# Reshaping a minibinder against an aminoglycoside acetyltransferase

Trp23, the only tryptophan in the target site, sits in a loop just ahead of the acidic Glu25 and Asp26. The target is aminoglycoside N(6')-acetyltransferase type 1 from Alkalibacterium, and a 64-residue minibinder meets it mainly through the binder's second and third helices. All structures and binding effects here come from computation, not experiment.

Target sequence: MYKIMKASSLHTEQITHLAHLLWPEDNLDILKKEIAHYQEDSTSELFVCEEAGQIIGFAHVQLRYDYVEGTTTAPVGYLEGIYVTEKNRHRGIGKMLVKVCEDWARFMNATEFASDVELTNQASARFHEGVGFKEAGRLICYSKKL

Starting binder: MNPVERLLARFEPYLDDEALEFIRQIIESAGNGNEARAYRRVRHAIKHHFKENGMTELEPYLYQ

The two are predicted to dock like this:
Amino acid sequence: MYKIMKASSLHTEQITHLAHLLWPEDNLDILKKEIAHYQEDSTSELFVCEEAGQIIGFAHVQLRYDYVEGTTTAPVGYLEGIYVTEKNRHRGIGKMLVKVCEDWARFMNATEFASDVELTNQASARFHEGVGFKEAGRLICYSKKL
Amino acid sequence: MNPVERLLARFEPYLDDEALEFIRQIIESAGNGNEARAYRRVRHAIKHHFKENGMTELEPYLYQ
Repeated sequence: MYKIMKASSLHTEQITHLAHLLWPEDNLDILKKEIAHYQEDSTSELFVCEEAGQIIGFAHVQLRYDYVEGTTTAPVGYLEGIYVTEKNRHRGIGKMLVKVCEDWARFMNATEFASDVELTNQASARFHEGVGFKEAGRLICYSKKL
Repeated sequence: MNPVERLLARFEPYLDDEALEFIRQIIESAGNGNEARAYRRVRHAIKHHFKENGMTELEPYLYQ
């Protein structure tokens, strides 16, 4: 019953709302402008999952040309964000959103796909492993004032 | 200056007041959170400004 498609400008408001649930500390008006900017960028794509006229999930994929931990090519496809509404989790929607992001990255001639997870976010880590990512590394950073 | 502030300072001469205000709001919203994400958001905002103002020749410098 659900459909996954590239986002259009008609989806910007609903994507912004879902993105704000993903990043609740972000300024909503700034986030909306950023979403619109990504939709205008040919090296970026947004996918949405629609059911019964409502957007119940989204994913944001970009090409990255700079260093990405664990990769050996450039550009790589990079999963910047993904969110599925809580009611609709465990329906395979997240996996399908990743799949279309991967297909997009392949169409853009990337041969590697990457993402990152905060070290303490176990749910996101389990999701990434469940859709085929392999842990490429962890960073422990040290600094000292002089 | 932290990396996000250094990125902004490097390209500030090419930005107008509207772009600067937008970017400062991105930085403010990030707080002490994910600096890597904040850096990428600022970089993208600068890239967008270059595209809107016919300055796309500057885009490669965003990755140096």

## 1. Ser29 to Asp

Checked in silico, Ser29 to Asp looks like a wash. On binder helix 2, either side chain rests against target Asp26 and Asn27. The aspartate adds a hydrogen bond to the Asn27 backbone without evident benefit, so serine stays.

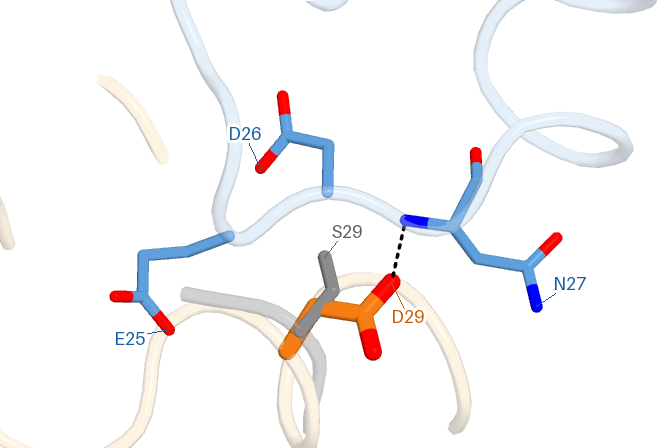
Ser29 to Asp, with the old side chain gray, the new one orange, and target Glu25, Asp26 and Asn27 blue. The close-ups each come from a single predicted structure, whose polar contacts are dashed; the description keeps to bonds found in a majority of the models.

## 2. Lys51 to Arg

With Lys51 to Arg, predicted affinity improves over the running best. This helix 3 position loses its hydrogen bond to the backbone of target Glu40 and finds no stable partner. The gain may be indirect, since binder Arg40 now packs against target Glu80 and bridges to Asp116. The swap is kept.

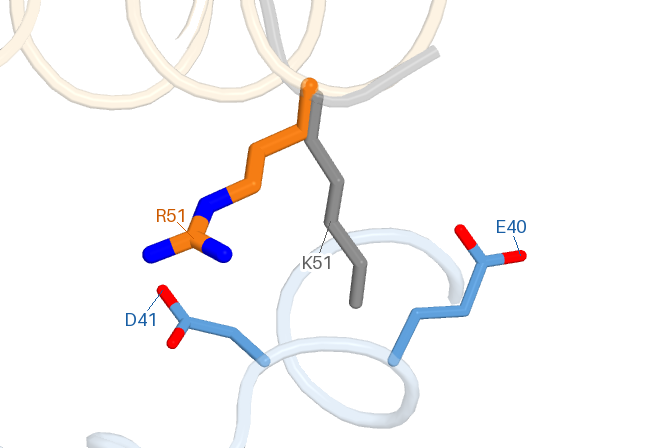
Lys51 to Arg beside target Glu40 and Asp41.

## 3. Ser29 to Asp

Put Ser29 to Asp into this new background, and the target is predicted to find a looser partner. The backbone hydrogen bond returns, but the carboxylate sits near target Asp26, probably repelling it, and binder Arg40 loses its new contacts.

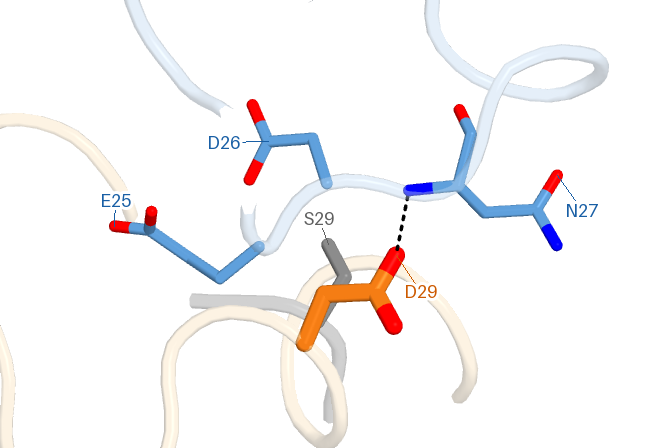
Ser29 to Asp near target Glu25, Asp26 and Asn27.

## 4. Arg40 to Asn

Arg40 to Asn looks like a downgrade in silico. From helix 3, the arginine lies against target Arg64, Tyr78 and Glu80 and forms salt bridges with Glu80 and Asp116. Asparagine only grazes Arg64, suggesting that those interactions outweigh the cost of a neighbouring positive charge.

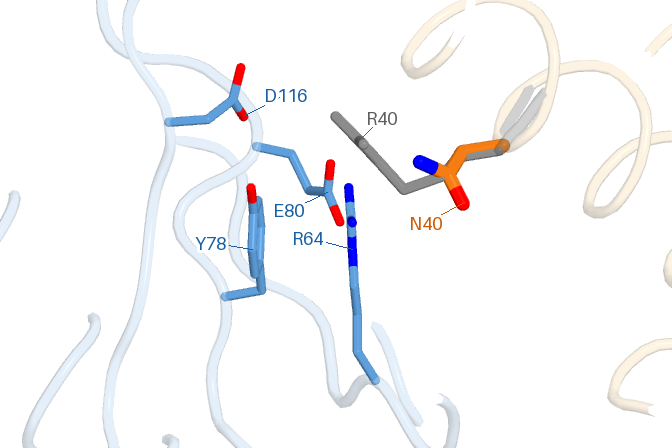
Arg40 to Asn among target Arg64, Tyr78, Glu80 and Asp116.

## 5. His44 to Phe and Glu52 to Gln

The variant pairing His44 to Phe with Glu52 to Gln improves on the running best in computed affinity. On helix 3, Phe44 gives up a hydrogen bond to target Asp41 but extends the packing from His37 and Tyr38 to Asp41 and Ser44. Gln52 removes a negative charge near target Glu40. Either could explain the gain, and both carry forward.

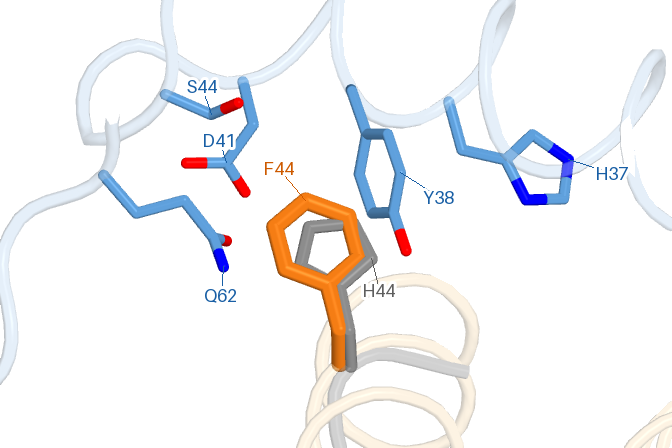
His44 to Phe with target His37, Tyr38, Asp41 and Ser44.

## 6. Ser29 to Arg

Engineering in Ser29 to Arg is expected to make a far looser partner. Serine fits against target Asp26 and Asn27, whereas arginine only skims the loop, and binder His48 loses its hydrogen bond to target His37. Complementary charge apparently cannot replace a close fit.

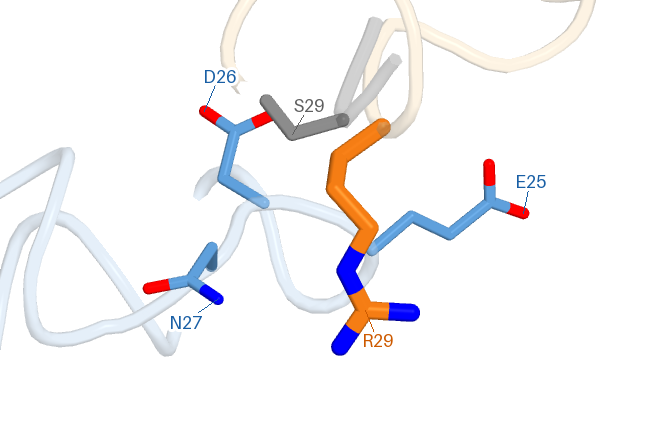
Ser29 to Arg beside target Glu25, Asp26 and Asn27.

## 7. Ser29 to Lys and Arg51 to Glu

Modelled together, Ser29 to Lys and Arg51 to Glu look like a large downgrade. Lys29 touches target Asn27 but loses Asp26. In the running best, Arg51 now forms a salt bridge with target Asp41, and glutamate puts a like charge there instead. Both swaps may contribute.

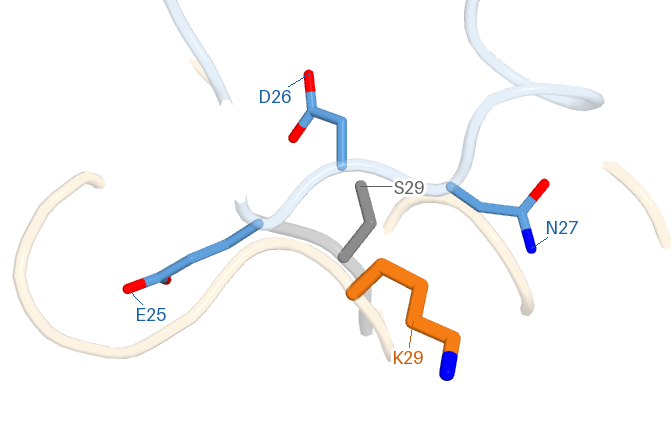
Ser29 to Lys beside target Glu25, Asp26 and Asn27.

## 8. Asn34 to Glu

With Asn34 to Glu, computed affinity declines from the running best. This binder loop residue lightly contacts target Asp116 and Glu118. Glutamate probably repels Glu118, and binder Arg40 also loses its hold on target Tyr78 and Asp116.

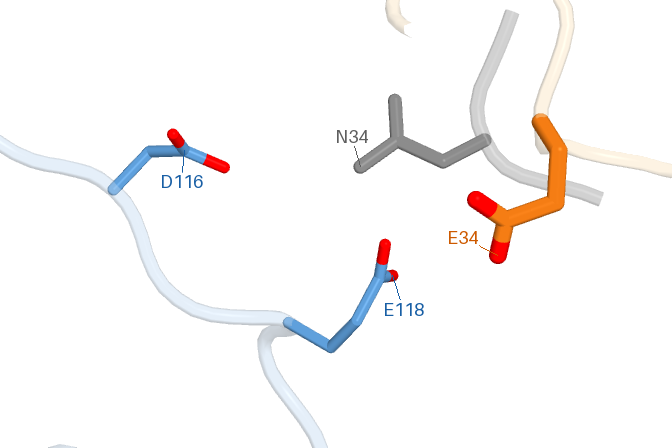
Asn34 to Glu near target Asp116 and Glu118.

## 9. Arg40 to Trp and Arg51 to Tyr

With Arg40 to Trp and Arg51 to Tyr, the target is predicted to meet a much looser partner. Trp40 retains only packing against target Arg64, and Tyr51 just brushes Asp41. The lost salt bridges to Glu80, Asp116 and Asp41 are the likely cause.

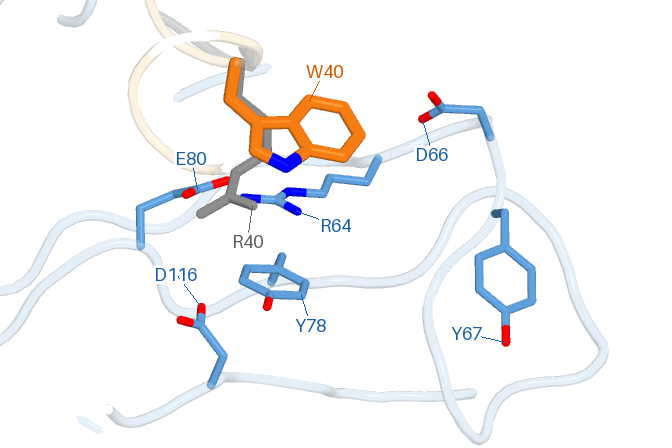
Arg40 to Trp among target Arg64, Tyr78, Glu80 and Asp116.

## 10. Arg37 to Trp and Arg41 to Tyr

In silico, Arg37 to Trp with Arg41 to Tyr looks like a severe downgrade. These helix 3 arginines both pair with target Asp26, while Arg37 also leans on target Trp23 and Arg41 bridges to Glu34. The variant cannot be placed reliably on the target, so its contacts are unknown.

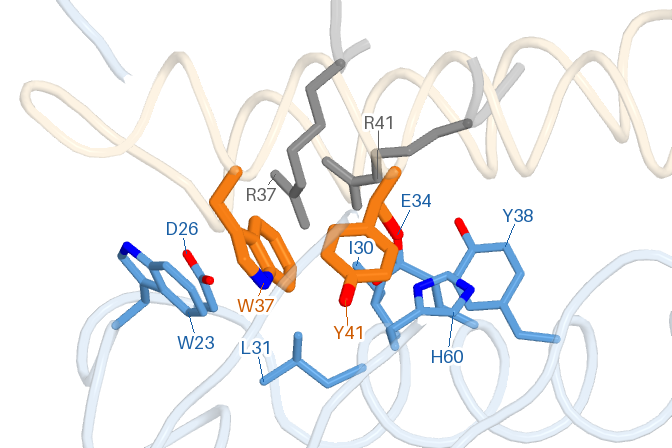
Arg37 to Trp and Arg41 to Tyr with target Trp23, Asp26, Glu34 and Tyr38.

## 11. Arg37 to Trp

Arg37 to Trp alone drops predicted affinity far below the running best. The indole still meets target Trp23, but the Asp26 salt bridge is gone, as is binder Arg40's bridge to target Asp116. Packing without charge seems insufficient here.

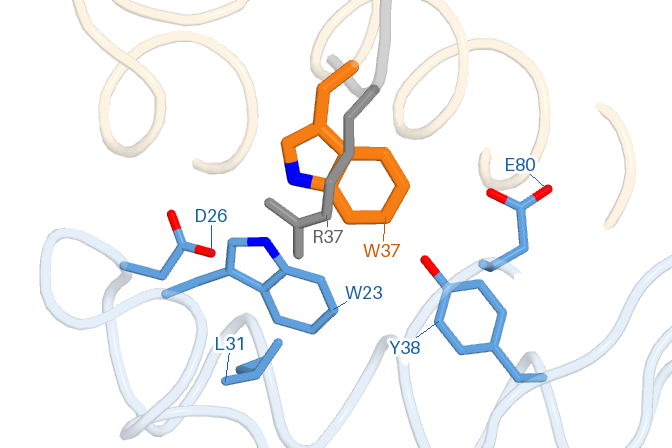
Arg37 to Trp near target Trp23, Asp26 and Tyr38.

## 12. Arg41 to Ala

Building in Arg41 to Ala gives a much looser modelled partner. Alanine cannot bridge to target Asp26 and Glu34. Binder Arg37 picks up Glu34, but that apparently does not compensate.

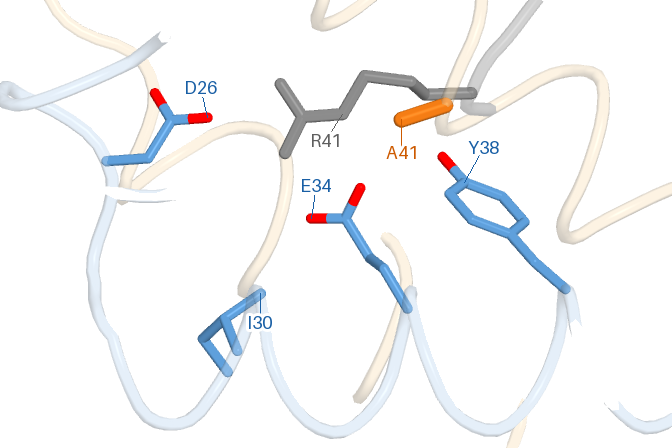
Arg41 to Ala with target Asp26, Ile30, Glu34 and Tyr38.

## 13. Arg51 to Lys

Reverting Arg51 to Lys looks like a wash in silico. The salt bridge to target Asp41 fades to a glancing contact, so that bridge seems dispensable in this background. Arginine stays.

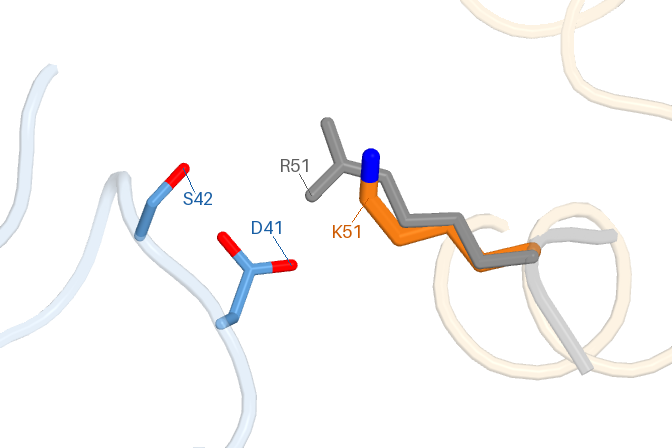
Arg51 to Lys beside target Asp41 and Ser42.

## 14. Arg37 to Ile and Arg41 to Lys

For Arg37 to Ile with Arg41 to Lys, computed affinity falls sharply. Lys41 preserves the bridges to target Asp26 and Glu34, while Ile37 makes no lasting contact. That points toward position 37, although the lysine is not tested alone.

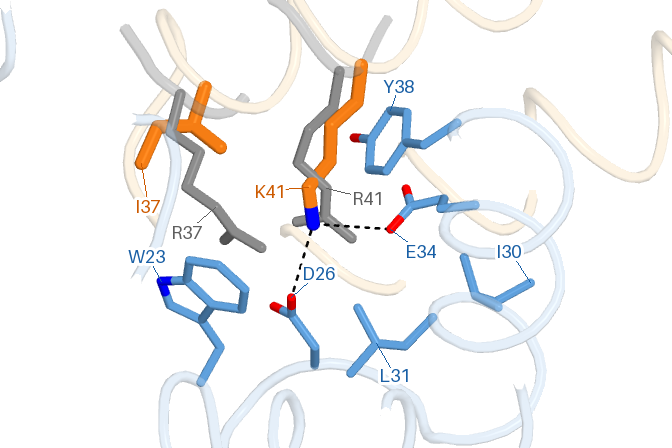
Arg37 to Ile and Arg41 to Lys with target Trp23, Asp26 and Glu34.

## 15. Phe22 to Gly

Phe22 to Gly is expected to leave the target a far looser partner. From binder helix 2, the ring covers Ile30, Lys33 and His37 along a target helix, whereas glycine scarcely reaches Ile30. Besides uncovering that surface, glycine may destabilize its own helix.

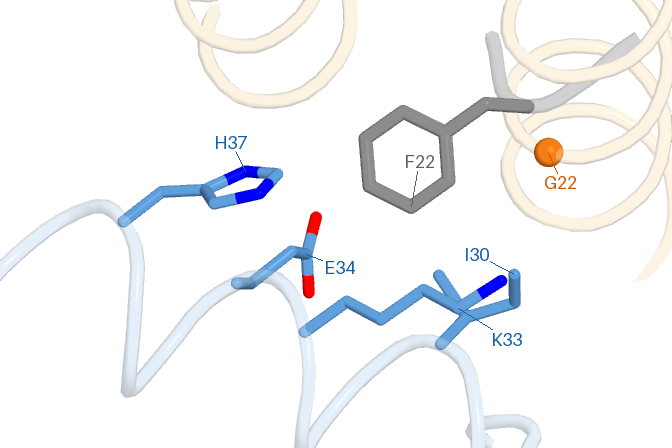
Phe22 to Gly against target Ile30, Lys33, Glu34 and His37.

## 16. Lys47 to Ala

Checked computationally, Lys47 to Ala looks like an upgrade. This helix 3 position gives up a salt bridge to target Asp41 and a hydrogen bond to Thr43, so its own contacts do not explain the gain. Adjustments elsewhere may: binder Phe22 reaches target Glu34, Ser29 bonds to the target Asn27 backbone, and His48 settles against target Glu40. Alanine is kept.

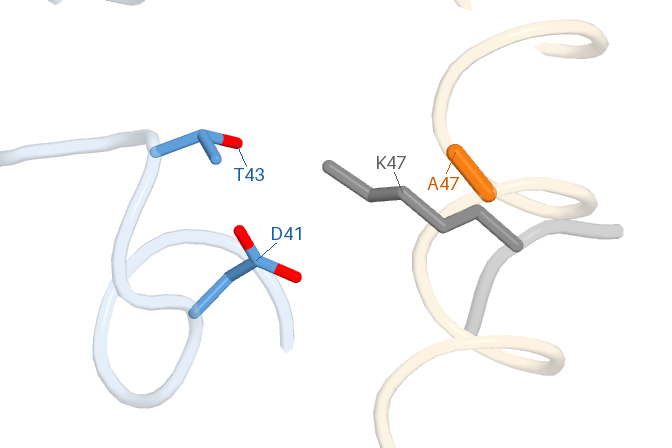
Lys47 to Ala beside target Asp41 and Thr43.

## 17. Phe44 to Ile

The Phe44 to Ile variant declines in predicted affinity relative to the running best. Isoleucine keeps target Tyr38 and gains Gln62, but loses His37, Asp41 and Ser44. A flat ring seems to span this patch better than a branched chain.

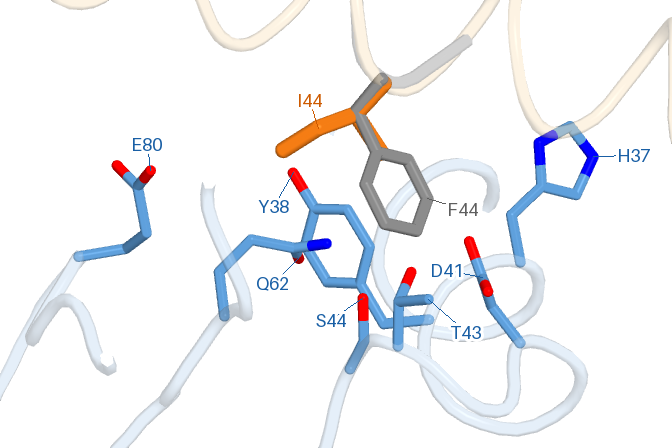
Phe44 to Ile among target His37, Tyr38, Asp41, Ser44 and Gln62.

## 18. Phe22 to Arg and Arg37 to Tyr

Introduce Phe22 to Arg and Arg37 to Tyr, and the predicted partnership is far looser. The swaps remove the ring lying along target Ile30 to His37 and the charge paired with Asp26. No dependable arrangement emerges, though earlier variants suggest both positions are sensitive.

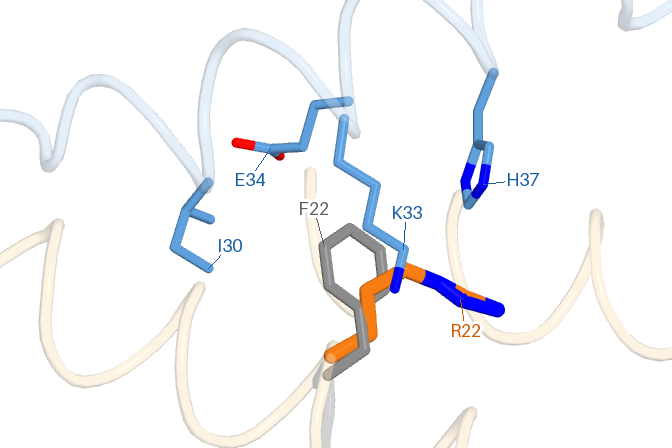
Phe22 to Arg, laid onto the earlier design's pose, with target Ile30, Lys33, Glu34 and His37.

## 19. Glu18 to Leu

Glu18 to Leu looks neutral in silico. On helix 2, glutamate only brushes target Lys33 and leucine makes no persistent contact, as suits a peripheral position. Glutamate stays.

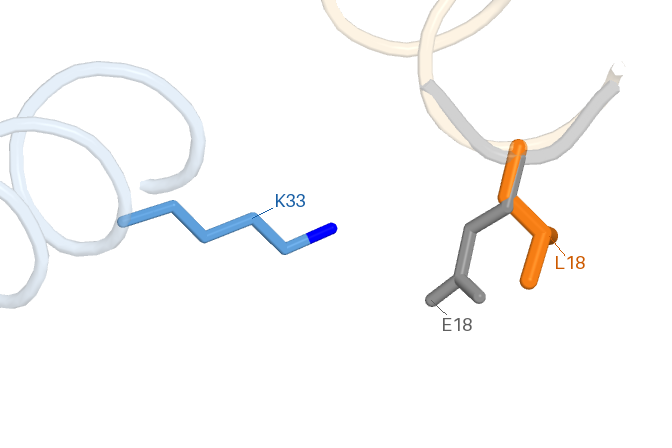
Glu18 to Leu near target Lys33.

## The final design and what the target wants

The best design carries His44 to Phe, Lys47 to Ala, Lys51 to Arg and Glu52 to Gln. It is predicted to bind far better than the start, with a confidently modelled interface.

Final binder: MNPVERLLARFEPYLDDEALEFIRQIIESAGNGNEARAYRRVRFAIAHHFRQNGMTELEPYLYQ

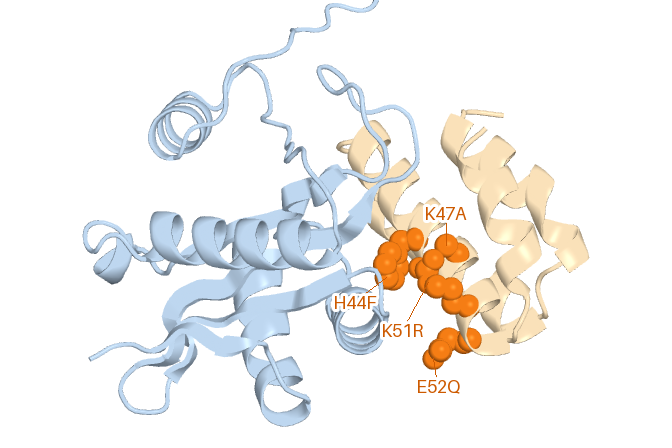
The final complex, with the target pale blue, the binder pale orange and the changed side chains as orange spheres.

The predictions favor long, positive side chains on binder helix 3: Arg37 against target Trp23 and Asp26, Arg40 reaching Glu80 and Asp116, and Arg41 bridging Asp26 and Glu34. They also favor aromatic packing, with binder Phe22 along target Ile30 to His37 and binder Phe44 over His37 and Tyr38.

Around that core, they favor a small serine at binder position 29, alanine over lysine at 47, and arginine or lysine at 51. Neutral Gln52 suits its place near target Glu40, though it is never tested alone. They argue against acidic residues facing target Asp26, Asp41 or Glu118, long side chains at binder position 29, and trading the central arginines for uncharged residues, whether small or aromatic.